The target is a barstar (barnase inhibitor) domain-containing protein from Lysobacter, possibly just one domain of it.

Target sequence: MSALSPTPTDRLGRLLDAIAARKDDGSRFHCLDLRPRAPDRLGEVCALLRLSPRDCALAPAQPQAPDDLRRWLLKPMRGAATQSWLNGALFDEFVARLDALAGAAPRWRRLSRDIHAPLRPALGAVWDAFVADAGDEGAWLILCTWEGAADPFATPA

Starting binder sequence: MSEARKVYKEMKKDFKKAMKEFKKVAEALDDEELYEQVDKELEEELKELEQQVDEVEESGDEEEEEELVEEMREMKKEFIRGMKKIIKALQ

Co-folded model of the target and the binder:
Amino acid sequence: MSALSPTPTDRLGRLLDAIAARKDDGSRFHCLDLRPRAPDRLGEVCALLRLSPRDCALAPAQPQAPDDLRRWLLKPMRGAATQSWLNGALFDEFVARLDALAGAAPRWRRLSRDIHAPLRPALGAVWDAFVADAGDEGAWLILCTWEGAADPFATPA
Amino acid sequence: MSEARKVYKEMKKDFKKAMKEFKKVAEALDDEELYEQVDKELEEELKELEQQVDEVEESGDEEEEEELVEEMREMKKEFIRGMKKIIKALQ
């Protein structure tokens, strides 16, 4: 039943799982396939996250979205000291594999913070979401989630 | 041999032992590129640390040596702990 060979997206997710395991701070990261050349990317993402597209936007990720995602992956949560070149190495490999699947650096967008609403979809505590879009070559949704009981960015009591 | 050199050699030995186990896991996952990337980064870190050991031995500065030894001790702890977590999560 689970003997199928891993897809390239499964291998990307495996790298993210390794990073989350190393951080060991309750954060989790996911990589999902999106439709290549979807006509309504925002609608697709919002449907997956059970959000209203009227409350969201996919904004161009400026500066570069890989740098923003890198900070998420490497940033300690709630004072955890997980400072390591190792997570940097795993992330560099993740970016290299994604670039290879895309055939070039994909176009990065981020689910909007311009609406000033917390990103709290029905899929649990999703705190950030990125889209890497490579047109005909593919598209991916990368999710940053938190399994802890409290807001990972809240000031501790 | 200086204390810094001794700690460096012991740390390197422990890192290489952990990498042998990681290599087996990466091979079982048909993902040898993951091993190669981590190994490449480890070799670069070890090279930089050895250069710092060389500098401390040349200067003879006892305070700098104590700081470097503590840094390597923390790096060893973080690397071993992190690799164990990664290996466990991937199996």

The site on the target is mostly helical. Its nonpolar residues include Leu15, Ala18, Trp85, Leu86, Ala89 and Leu90, and its charged ones Arg11, Arg14, Asp17, Arg22, Asp24, Glu93 and Arg97. A loop contributes Thr82 and Gln83.

The starting design, a helical minibinder of 91 residues, has no reliably predicted position on the target. It is the first reference, meaning the best design so far, from which each mutant is made and against which it is judged. All structures and binding outcomes here are computed predictions, not measurements.

## Mutant 1: Lys85→Gly

Lys85→Gly, in binder helix 3, ranks worse than the reference. Neither design docks convincingly, so contacts cannot explain the result. Glycine tends to destabilize helices, which may be the cost here.

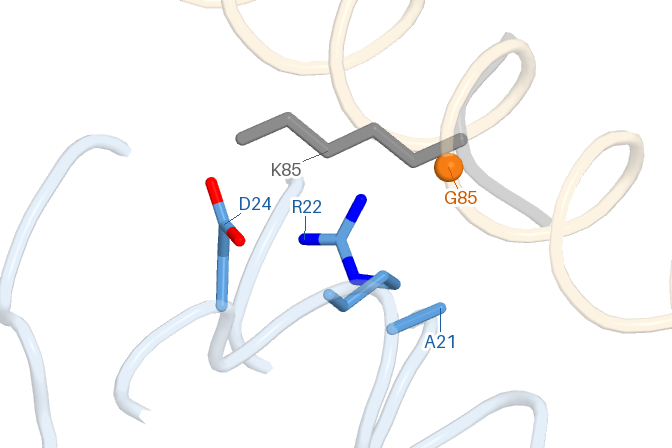
Binder edit Lys85→Gly, with the old side chain in gray, the new residue in orange, and target Ala21, Arg22 and Asp24 in blue. Throughout, dashed lines are the polar contacts of just the one model drawn; only those that persist from model to model count as bonds in the text.

## Mutant 2: Gly82→Phe

Gly82→Phe, also in helix 3, is predicted to impair binding. The binder's placement is uncertain with either residue. A large ring may be hard to fit where there was no side chain, but no dependable contacts confirm this.

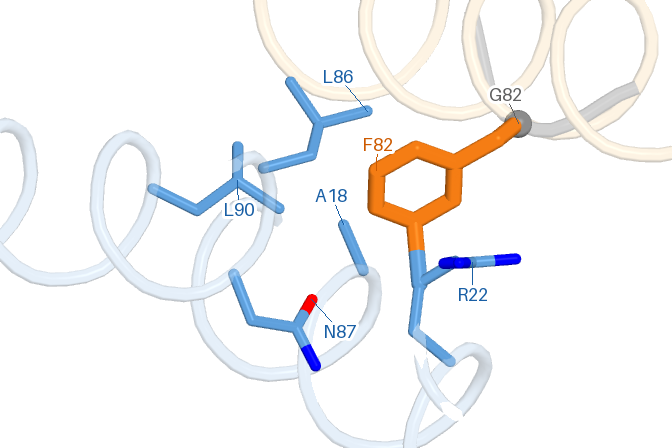
Gly82→Phe near target Ala18, Arg22, Leu86, Asn87 and Leu90, with the old binder overlaid on the new pose.

## Mutant 3: Asp31→Asn and Phe79→Leu

Together, Asp31→Asn in helix 2 and Phe79→Leu in helix 3 underperform in silico. One removes a negative charge and the other shrinks a hydrophobic side chain. There is still no trustworthy complex to interpret, and the starting design remains the reference.

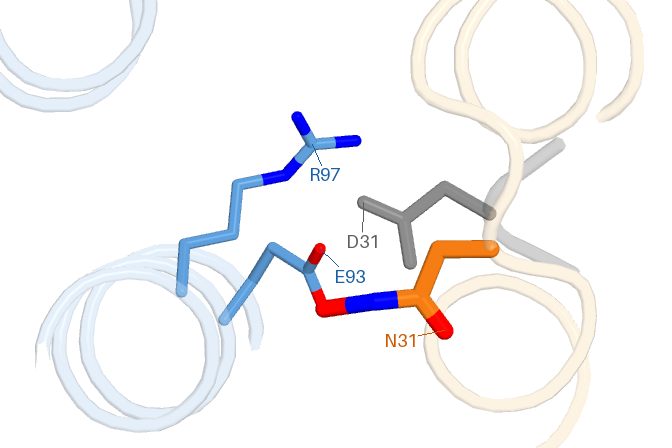
Asp31→Asn near target Glu93 and Arg97, with the old binder overlaid on the new pose.

## Mutant 4: Glu33→Arg

With Glu33→Arg in helix 2, the modelled interaction gets far stronger. A well-defined complex appears, in which binder Arg33 forms a salt bridge with target Glu93. Reversing the charge plausibly turns repulsion between two glutamates into attraction, enough to outweigh the nearby positive charge of target Arg97. This mutant becomes the reference.

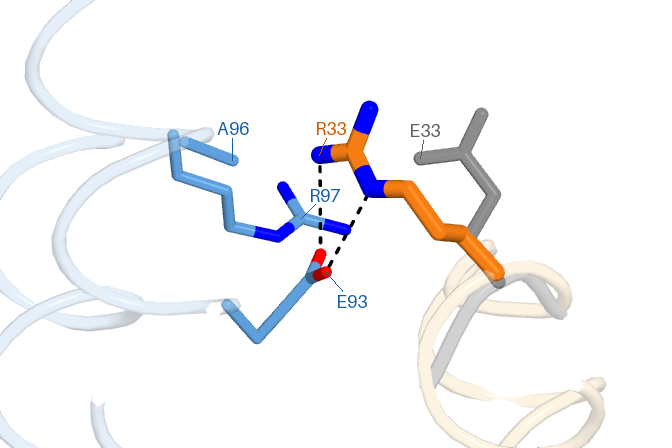
Glu33→Arg near target Glu93, Ala96 and Arg97, with the old binder overlaid on the new pose.

## Mutant 5: Glu45→His and Ala89→Ile

Glu45→His in helix 2, paired with Ala89→Ile in helix 3, ranks far worse. Binder Glu45 hydrogen-bonds to target Gln83 and Trp85; histidine keeps the bond to the tryptophan and rests against it, but lets go of the glutamine. Binder Ile89 touches target Asp17 and Ala18, as the alanine does.

Nearby, binder Lys85 trades its salt bridge with target Asp24 for a hydrogen bond to the backbone of target Ala21, and binder Ile86 loses contact with target Ala18. The bulkier residue at binder position 89 may nudge helix 3 out of place, though the two edits cannot be separated here.

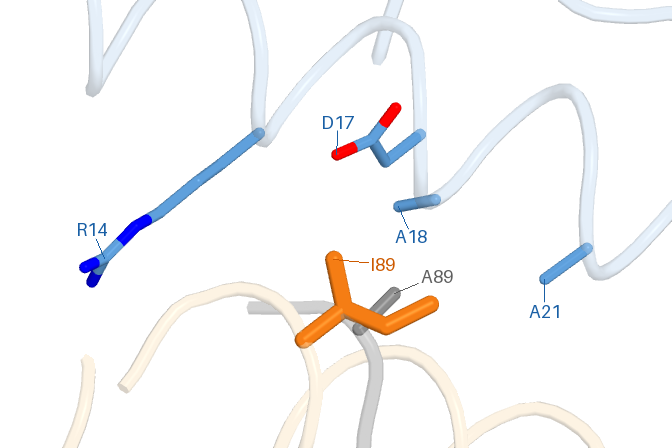
Ala89→Ile beside target Arg14, Asp17, Ala18 and Ala21.

## Mutant 6: Ser2→Thr and Ala89→Ile

Combining Ser2→Thr with Ala89→Ile makes the modelled interaction much weaker. Binder position 2, in a loop, has no lasting target contact with either residue. The isoleucine again meets target Asp17 and Ala18, while binder Leu90 parts from target Ala18 and binder Glu45 loses its hydrogen bond to target Gln83. Crowding by the branched isoleucine is the likelier cause, although it is not tested alone.

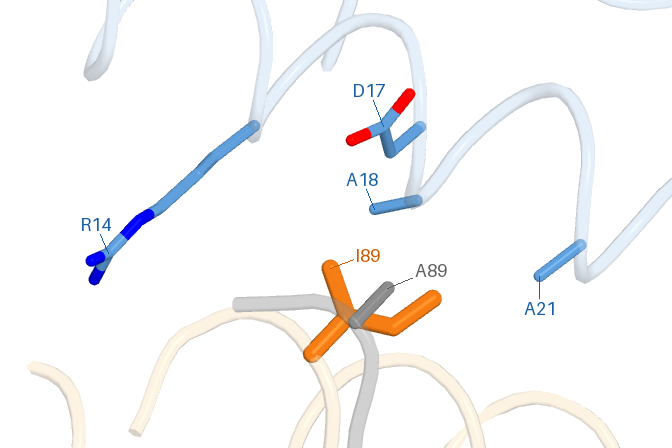
Ala89→Ile with target Arg14, Asp17, Ala18 and Ala21 around it.

## Mutant 7: Leu34→Trp and Leu42→Val

The helix 2 edits Leu34→Trp and Leu42→Val are predicted to impair binding severely. In the reference, binder Leu34 lies against target Leu90 and Glu93, and binder Leu42 against target Trp85. The mutant no longer docks reliably. Tryptophan may overfill one spot, valine may fall short of the other, or both.

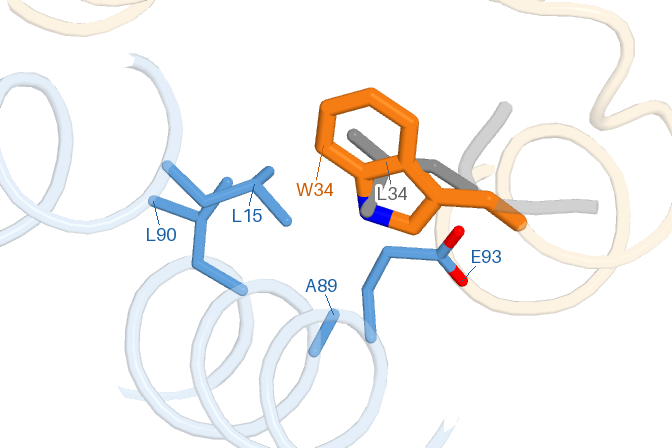
Leu34→Trp among target Leu15, Ala89, Leu90 and Glu93.

## Mutant 8: Leu90→Tyr

Leu90→Tyr, at the end of helix 3, underperforms by a wide margin in silico. The binder's leucine nestles against target Arg14, Leu15 and Ala18 and makes a backbone hydrogen bond to that arginine. With tyrosine, the complex becomes uncertain. A long, rigid ring with a polar tip probably fits this patch poorly.

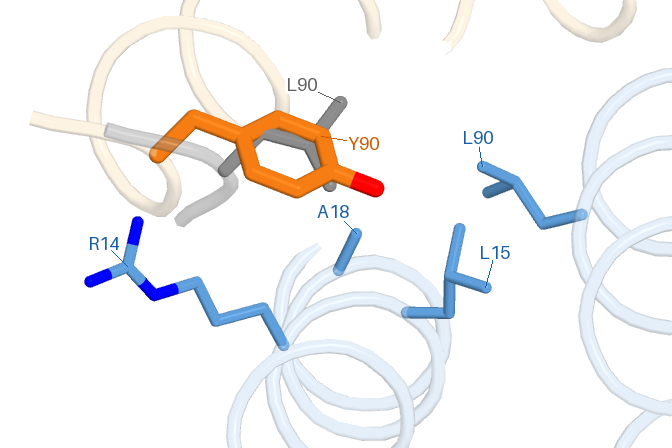
Leu90→Tyr near target Arg14, Leu15, Ala18 and Leu90, with the mutant overlaid on the reference pose.

## Mutant 9: Arg33→Asp and Glu78→Arg

The mutant carrying Arg33→Asp and Glu78→Arg ranks far worse. In the reference, binder Arg33 pairs with target Glu93, and binder Glu78 in helix 3 touches target Thr82; the mutant has no dependable placement. Both acidic residues seen at binder position 33 coincide with uncertain docking, consistent with repulsion from target Glu93. The second charge reversal may also contribute.

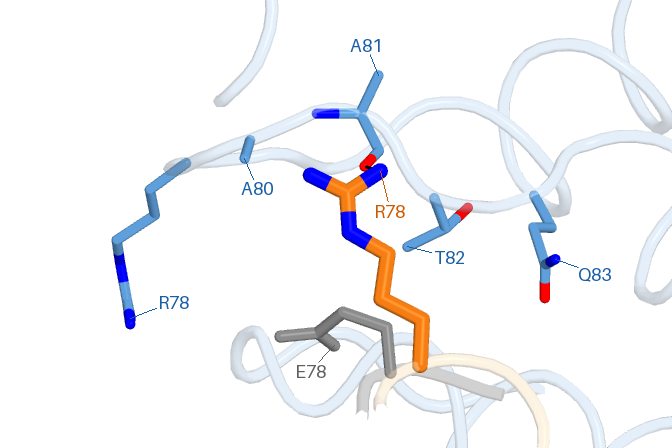
Glu78→Arg beside target Arg78, Ala80, Ala81, Thr82 and Gln83.

## Mutant 10: Ile87→Met

Ile87→Met, in helix 3, greatly weakens the modelled interaction. Neither residue makes a steady contact with the target, yet the interface rearranges. Hydrogen bonds from binder Leu29 to target Arg11 and from binder Glu45 to target Gln83 disappear, while helix 2 gains packing against target Leu15 and Ala89. An indirect effect through the binder's own packing is possible, but the contacts leave the cause open.

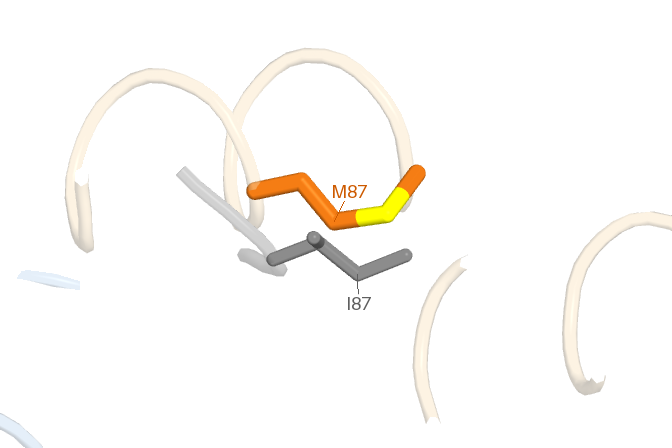
Binder edit Ile87→Met, with no target residue near enough to show.

## Mutant 11: Glu78→Ser

Glu78→Ser is predicted to impair binding sharply. The binder's glutamate leans on target Thr82, whereas with serine no convincing complex forms. Since the mutant with arginine here also does poorly, glutamate's combination of reach and negative charge may matter. The reference still carries only Glu33→Arg.

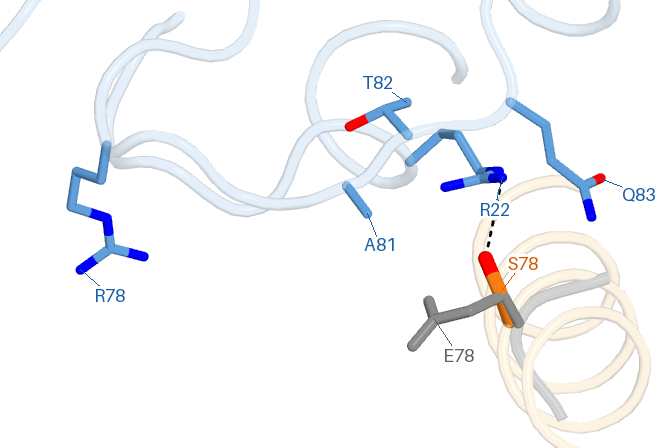
Glu78→Ser near target Arg22, Arg78, Ala81, Thr82 and Gln83.

## Mutant 12: Leu29→Thr and Glu45→His

Leu29→Thr in helix 1, together with Glu45→His, outperforms the reference in silico. Binder Thr29 keeps the backbone hydrogen bond to target Arg11, which now also makes a backbone hydrogen bond with binder Asp30 and a salt bridge with binder Asp31. That aspartate no longer sits close to the like-charged target Glu93.

Binder His45 rests on target Trp85, giving up glutamate's hydrogen bonds to it and to target Gln83. Binder Lys85 gains a hydrogen bond to the backbone of target Ala21. Better charge pairing around target Arg11 could explain the gain, but neither edit is isolated. Both are carried forward in the new reference.

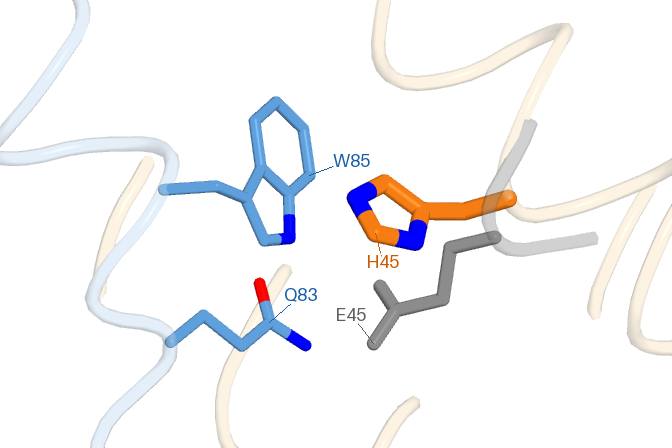
Glu45→His beside target Gln83 and Trp85.

## Mutant 13: Leu90→Phe

Leu90→Phe ranks worse than the new reference. The ring contacts target Arg14, Leu15 and Ala18, but the leucine's backbone hydrogen bond to that arginine is gone. Taken with the tyrosine result, this suggests that aromatic bulk disturbs how the end of helix 3 sits.

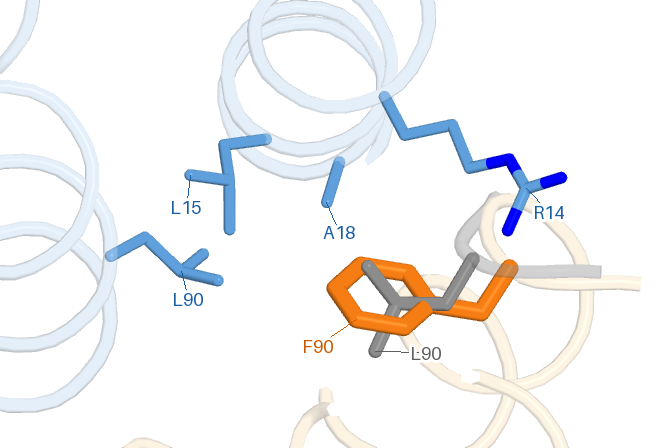
Leu90→Phe among target Arg14, Leu15, Ala18 and Leu90.

## Mutant 14: Glu41→Trp and Gly82→Trp

With Glu41→Trp in helix 2 and Gly82→Trp in helix 3, the modelled interaction gets far weaker. Binder position 41 keeps its contact with target Trp85 and adds target Leu86. Binder Gly82 only grazes target Arg22, whereas tryptophan presses against target Arg22, Leu86 and Leu90.

The binder shifts, losing the hydrogen bond from its Asp30 to target Arg11 and the contact of its Val38 with target Trp85, and its Asp31 again approaches target Glu93. The added bulk seems to make local contacts at the expense of the overall fit.

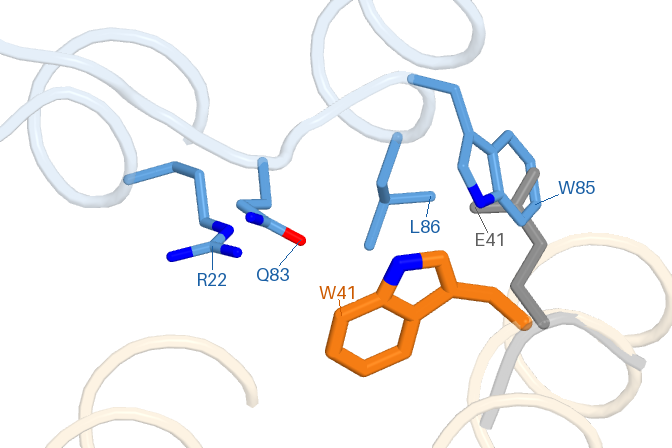
Glu41→Trp near target Arg22, Gln83, Trp85 and Leu86, with the old binder overlaid on the new pose.

## Mutant 15: Ala18→Lys and Ala89→Ile

Ala18→Lys with Ala89→Ile underperforms heavily in silico. In the reference, binder Ala18 in helix 1 has no steady target contact, while binder Ala89 sits against target Asp17 and Ala18. The mutant cannot be placed with confidence. Lysine might disturb the binder's fold, but every mutant containing Ala89→Ile ranks far worse, which casts suspicion on the isoleucine.

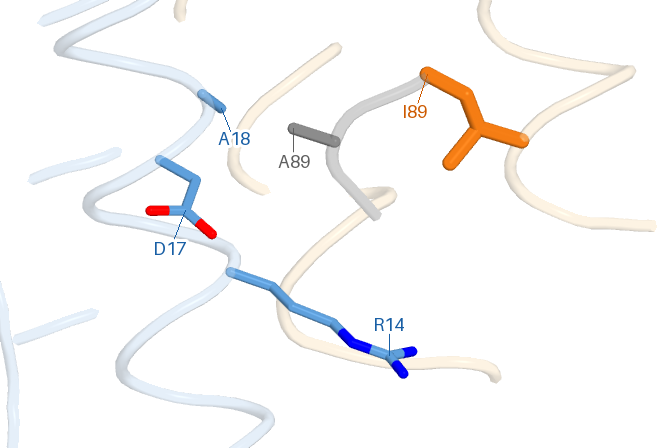
Ala89→Ile near target Arg14, Asp17 and Ala18, with the mutant overlaid on the reference pose.

## The resulting design

The best design is mutant 12, which carries Leu29→Thr, Glu33→Arg and Glu45→His. It ranks far better than the start and has a confidently predicted interface.

Final sequence: MSEARKVYKEMKKDFKKAMKEFKKVAEATDDERLYEQVDKELEEHLKELEQQVDEVEESGDEEEEEELVEEMREMKKEFIRGMKKIIKALQ

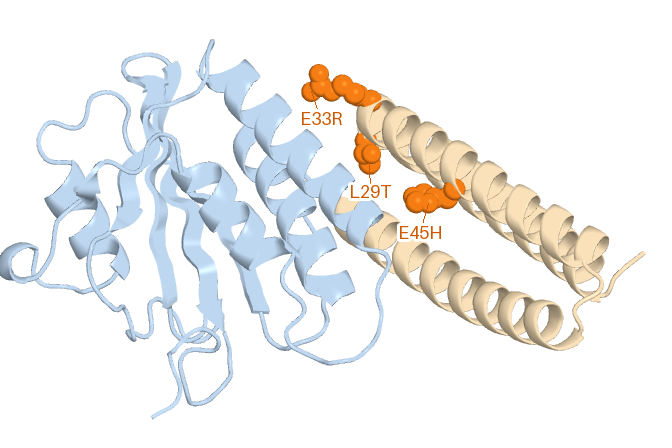
The final complex, with the target in pale blue, the binder in pale orange and the side chains changed from the start as orange spheres.

## What the target wants

The predictions favor matched charges around the start of binder helix 2. The clearest case is arginine at binder position 33, opposite target Glu93. Binder Asp31 pairs with target Arg11 and Arg97, and binder Thr29 and Asp30 add backbone hydrogen bonds to the first of these.

They also favor a largely hydrophobic face over target Trp85, Leu86 and Leu90, supplied by binder Leu34, Val38, Leu42, Phe79, Met83 and Ile86, with binder Glu41 and His45 also against the tryptophan. Along binder helix 3, the preferred residues are glutamate at 78, glycine at 82, lysine at 85 to reach target Asp24, isoleucine at 87 despite its lack of target contact, probably a small residue at 89, and leucine at 90.

The models argue against an acidic residue at binder position 33 and aromatic rings at 82 or 90. On the weaker evidence of paired edits, they also disfavor isoleucine at 89 and tryptophan at 34 or 41.